Side-chain changes in a minibinder against a bacterial MmcQ/YjbR family protein

A tryptophan on a short helix is the landmark of the site considered here, on a bacterial DNA-binding protein of the MmcQ/YjbR family. Beside it lie strands bearing hydrophobic side chains and a loop rich in histidine. All structures and outcomes below are computed, not measured, and each shift in binding reflects how a structure prediction model rates the interface.

The target sequence is: MTADEFRNLALELPGAEERSHMDHPDFRVGGKIFATLGPGEEWGMVKLTPDQQATFVEAEPEAFEPVKGGWGLKGATRVNLDTAREPGVVRALDAAWRNTAPKSLIQKYDRR

The starting design, a 76-residue helical minibinder, is: MKKLTKKELQEAEDKIKEKKFKALKDRFKELIKKYANNPKKAESLIKKLAKKAGLDPEDDIFFMEMAILFWIILNQ

Folding the sequences together gives this model.
């Protein structure tokens, strides 16, 4: 998928807003970052739990990869936009959003 | 006195964090390279340095930028 497709999927989540830090686009809910586009918008990154990361990497190892080091061990997960499939990316972004969004916002949207 | 919106307050906080991070970025890169075979030691030293500079290692901007640096330096 393209960077714009990744961006659009992130922004479809409830309360999601695009900002930037260090010239990298980021996607925030409740003022906190749940996903970002890497340098040059060449790849994505999602903030998952370690258990979620393991699940996504096992299911789609060509699309999701842990970052090396302690931040990768804490769940920072690279998204290879060239090989990532939309259903997997939608699930990863939803998981990252749920990890970050205020609980009241999650409950409000789950109850609709 | 002009009141800042929530968005303007967040932007101001982000710029302060960016300035602090940029001041230490080369030191962070050096630690990642020096301890490439021991990323946990690099992380420990980076967190210590960040705390001394007034950065919160659990901050979301710090987290994402460090993940980016680790990937760039240790991956292709």

The binder's first helix runs past target R19, H21 and M22, its second approaches target W71, and its third lies across the strands. Each variant is made from, and compared with, the best design so far, called the incumbent.

The first variant is I61L, in the third helix, where the isoleucine rests against target H21. The modelled interaction is essentially unchanged. Leucine keeps that contact, so the position of the side-chain branch seems to matter little.

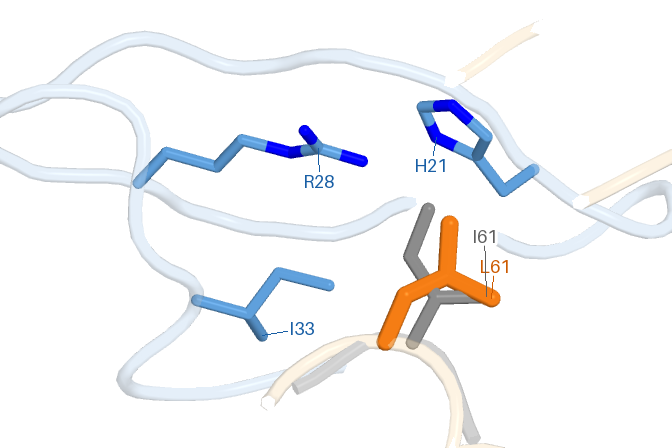
I61L near target H21, R28 and I33, with the old side chain in gray, the new one in orange and target residues in blue. The close-ups each come from a single predicted structure, whose polar contacts are dashed; the text follows the consensus of the predictions, so the two can differ.

I61V shortens the same neighbor of target H21. The variant is about as likely to bind, by the model. Valine touches target H21 and I33, while binder E18 loses its contact with H21. Position 61 appears to accept several aliphatic shapes, and isoleucine stays.

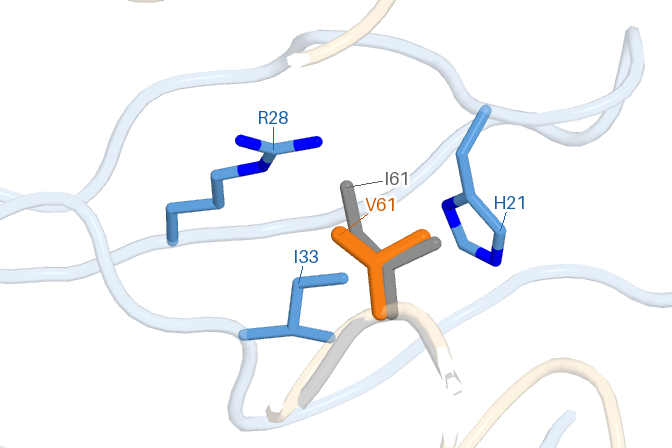
I61V with target H21, R28 and I33.

In the second helix, E43P replaces a glutamate that leans on target W71 and forms a salt bridge with target K74. Predicted binding holds level, and the change is not kept. Proline meets target G70 and W71 but cannot pair with the lysine, which suggests that the bridge is dispensable.

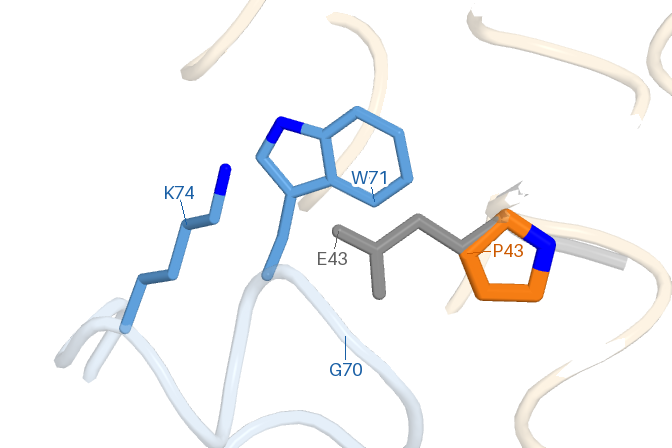
E43P with target G70, W71 and K74.

D60Q alters a third-helix aspartate that touches target I33 and hydrogen bonds to its backbone. This is a far poorer predicted binder, and it is discarded. The model finds no reliable placement for it, so new contacts cannot be described. One possibility is that glutamine, longer by a methylene, cannot fit a polar group so close to the strand.

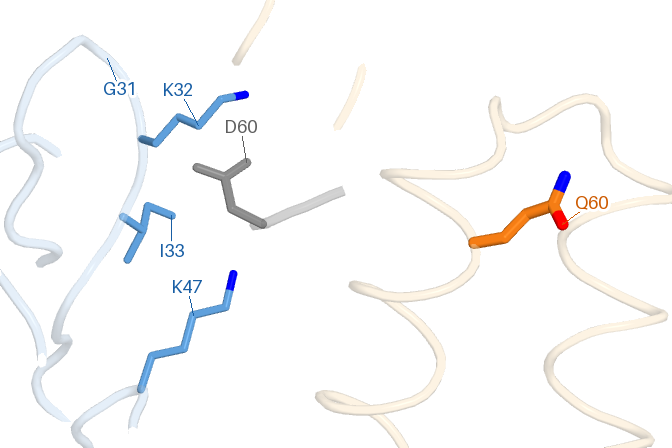
D60Q, laid onto the earlier design's pose, with target G31, K32, I33 and K47.

E18L changes a first-helix glutamate that lies against target H21 and M22 and hydrogen bonds to the M22 backbone. The modelled interaction is neither stronger nor weaker, so glutamate remains. Leucine gives up the bond but touches both residues, and binder K25 now reaches M22, perhaps making up the difference.

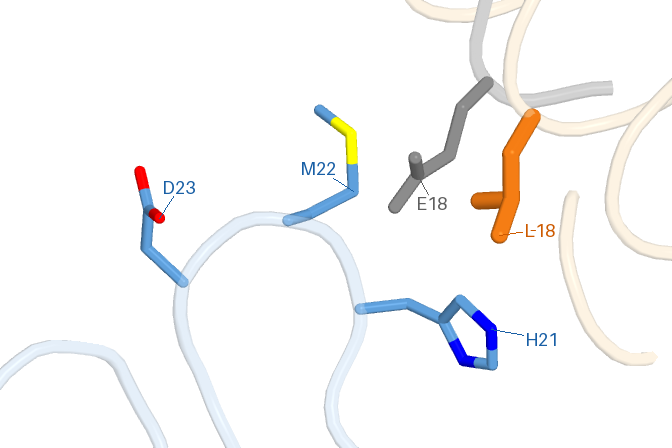
E18L with target H21, M22 and D23.

W71L concerns the binder's own tryptophan, which sits in the third helix against target W43, V67 and R78. The result is a better predicted binder and becomes the incumbent. Leucine retains those partners and adds target M45. Nearby, binder L74 gains a backbone hydrogen bond with target K68, and binder N75 bonds to target E65 and the backbone of target P66. The smaller side chain probably lets this end of the helix settle closer.

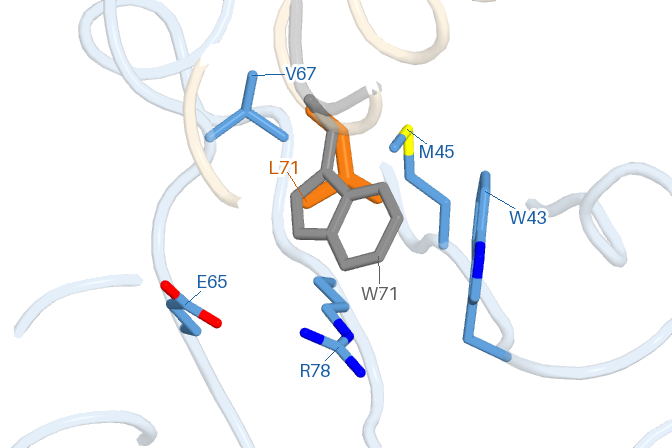
Binder W71L with target W43, M45, E65, V67 and R78.

L74E places a charge where leucine contacts target K68 and makes that backbone bond. The modelled interaction gets weaker, and leucine is retained. Glutamate forms a salt bridge with K68, but it also comes close to the like-charged target E65. The backbone bond disappears, as do the contacts of binder L71 with target M45 and V67. The ion pair seems a poor exchange for the disturbed packing.

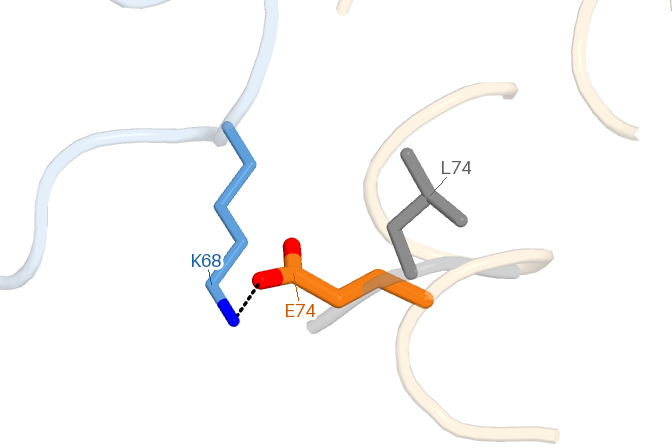
L74E with target K68.

E18I returns to the glutamate that touches target M22 and bonds to its backbone. By the model, binding is no more or less likely, and the incumbent stands. Isoleucine contacts target H21 instead, with binder K25 again meeting M22. As with leucine, the backbone bond appears replaceable.

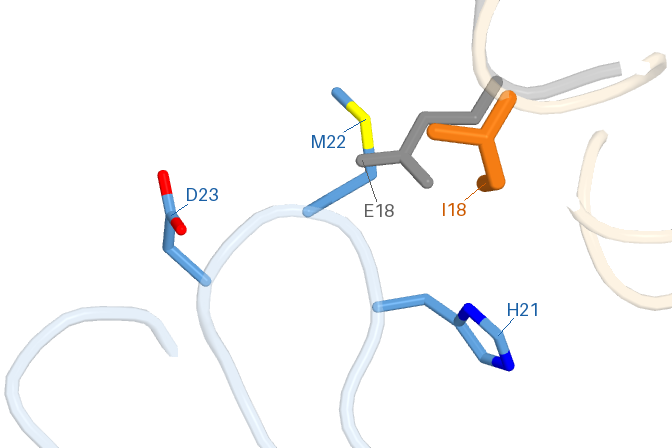
E18I with target H21, M22 and D23.

Near the start of the first helix, K7R replaces a lysine that only grazes target R19. The variant is a comparable predicted binder and is not adopted. Arginine forms a salt bridge with target E17 but lies against the positive R19, so attraction and repulsion may cancel.

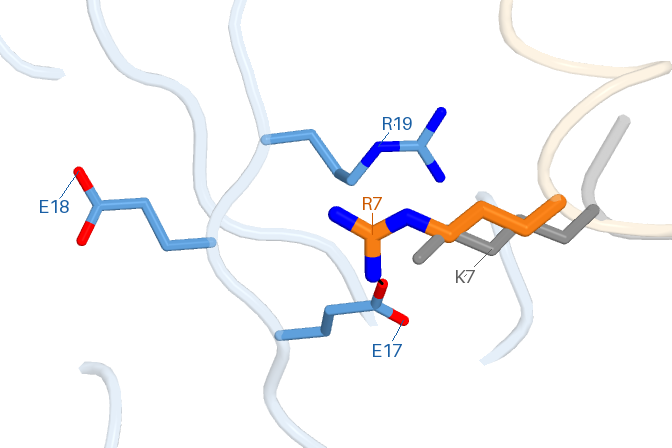
K7R with target E17, E18 and R19.

E65Y changes the binder's third-helix glutamate, which hydrogen bonds to target H21 and H24 and also touches M22. The variant is less likely to bind, by the model, and is set aside. Of those contacts, tyrosine keeps only M22, and binder D60 stops packing against target I33. A compact hydrogen-bond acceptor probably suits the histidine loop better than a bulky ring does.

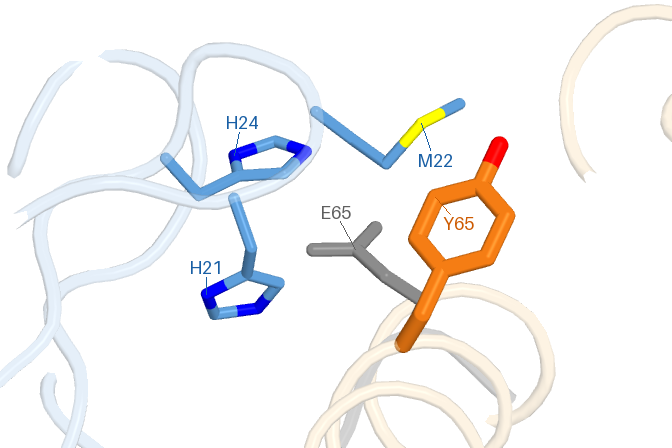
Binder E65Y with target H21, M22 and H24.

F63V replaces a third-helix phenylalanine lodged among target K47, W71, K74 and A76. A poorer predicted binder results, leaving the incumbent in place. Valine reaches only target G72, and binder I68 and L71 both lose target M45, although binder D60 gains a salt bridge with target K47. The ring likely fills a hollow, lined by tryptophan and the aliphatic parts of lysines, that valine is too small to occupy.

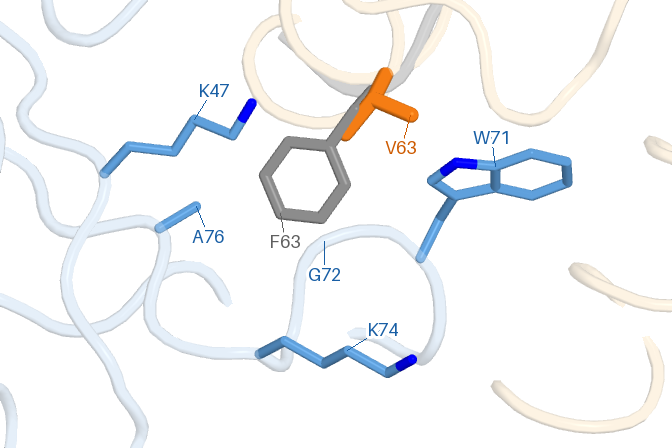
F63V with target K47, W71, G72, K74 and A76.

D60N revisits the aspartate that bonds to the backbone of target I33. The modelled interaction gets much stronger, and this variant becomes the incumbent. Asparagine keeps its contacts with I33 and adds target K32. In the first helix, binder E18 gains a hydrogen bond to target H21 and a salt bridge with target R28, and binder K22 bonds to the H21 backbone, while binder E65 loses its bond to H21. Glutamine is also neutral, so removing the charge is not enough. The likely advantage is an amide of aspartate's length, able to donate as well as accept hydrogen bonds beside the strand.

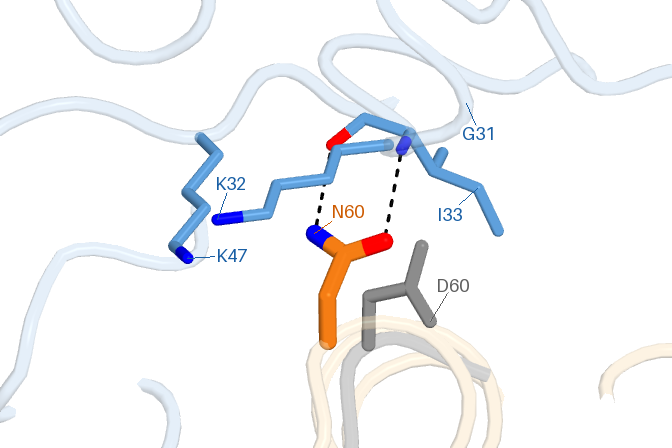
D60N with target G31, K32, I33 and K47.

P39L alters a proline in the binder's second helix that scarcely brushes target G69. By the model, the variant is more likely to bind, and it takes over as incumbent. Leucine reaches target K68, plausibly covering the hydrocarbon part of that lysine. Binder L74 loses its backbone bond to K68 and binder N75 its bond to target E65, so the contacts explain the gain only in part.

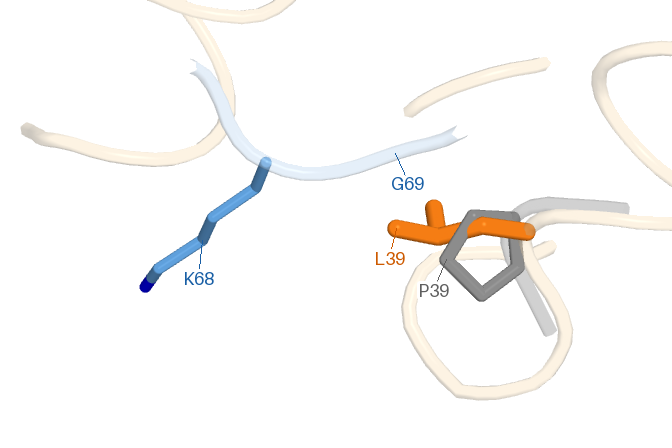
Binder P39L with target K68 and G69.

K47Y removes a lysine in the binder's second helix that sits near the like-charged target K74. The modelled interaction stays about the same, and the change is not carried forward. Tyrosine touches target W71 and hydrogen bonds to K74. These contacts look favorable, and they do not explain the lack of improvement.

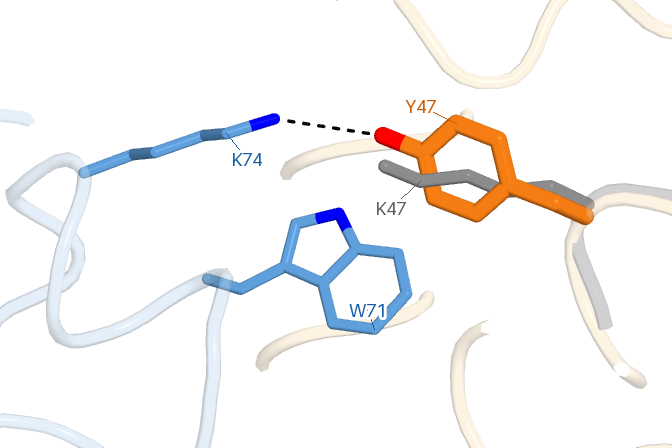
Binder K47Y with target W71 and K74.

I68L reshapes a third-helix residue that contacts target H24, T36, W43 and M45. It is an equivalent predicted binder, so isoleucine stays. Leucine holds only H24 among these partners, which suggests that the individual contacts matter less than having a hydrophobic side chain here.

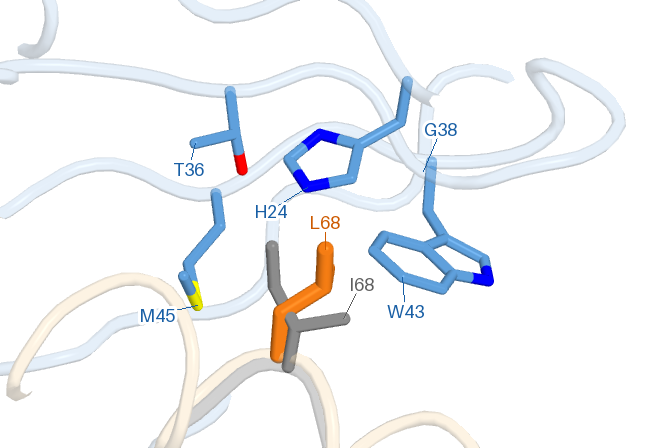
I68L with target H24, T36, G38, W43 and M45.

E58Q neutralizes a glutamate in the loop before the third helix, in faint contact with target K74. The likelihood of binding, by the model, hardly moves, and the incumbent is kept. Glutamine has no persistent target contact, consistent with a position at the margin of the interface.

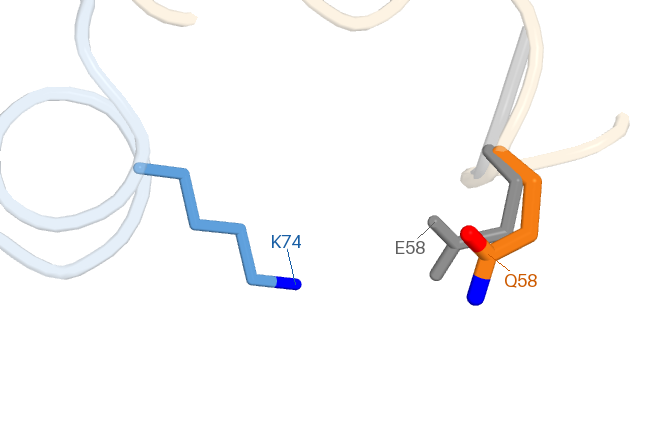
E58Q with target K74.

The best design overall carries P39L/D60N/W71L and is a far better predicted binder than the start, with a confidently modelled interface. Its sequence is: MKKLTKKELQEAEDKIKEKKFKALKDRFKELIKKYANNLKKAESLIKKLAKKAGLDPEDNIFFMEMAILFLIILNQ

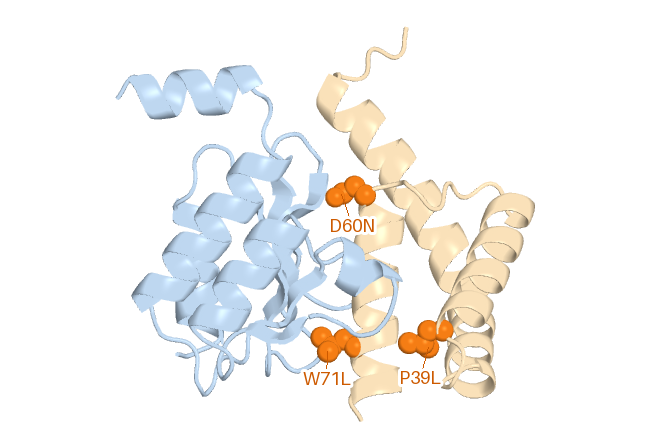
The final complex, with the target in pale blue, the binder in pale orange and the side chains that differ from the start as orange spheres.

The predictions favor a binder whose third helix carries the interface through side chains of well-matched size. Position 60 calls for a short neutral amide against target K32 and I33, and position 63 for a large ring beside target W71. Position 65 does better with glutamate than tyrosine at the histidine loop. Leucine is preferred to tryptophan at binder position 71, over target W43, V67 and R78, and leucines at positions 39 and 74 suit target K68. Binder M64, A67 and I68 cover the strands around target M45, while M66 and F70 flank target W71, although of these only I68 is varied.

The changes tried at binder positions 7, 18, 43, 47, 58, 61 and 68 leave predicted binding much as it is, even where they add a salt bridge or hydrogen bond. What the predictions disfavor is the longer glutamine at 60, a small valine at 63, a bulky tyrosine at 65, and a glutamate at 74 that pairs with target K68 but approaches target E65.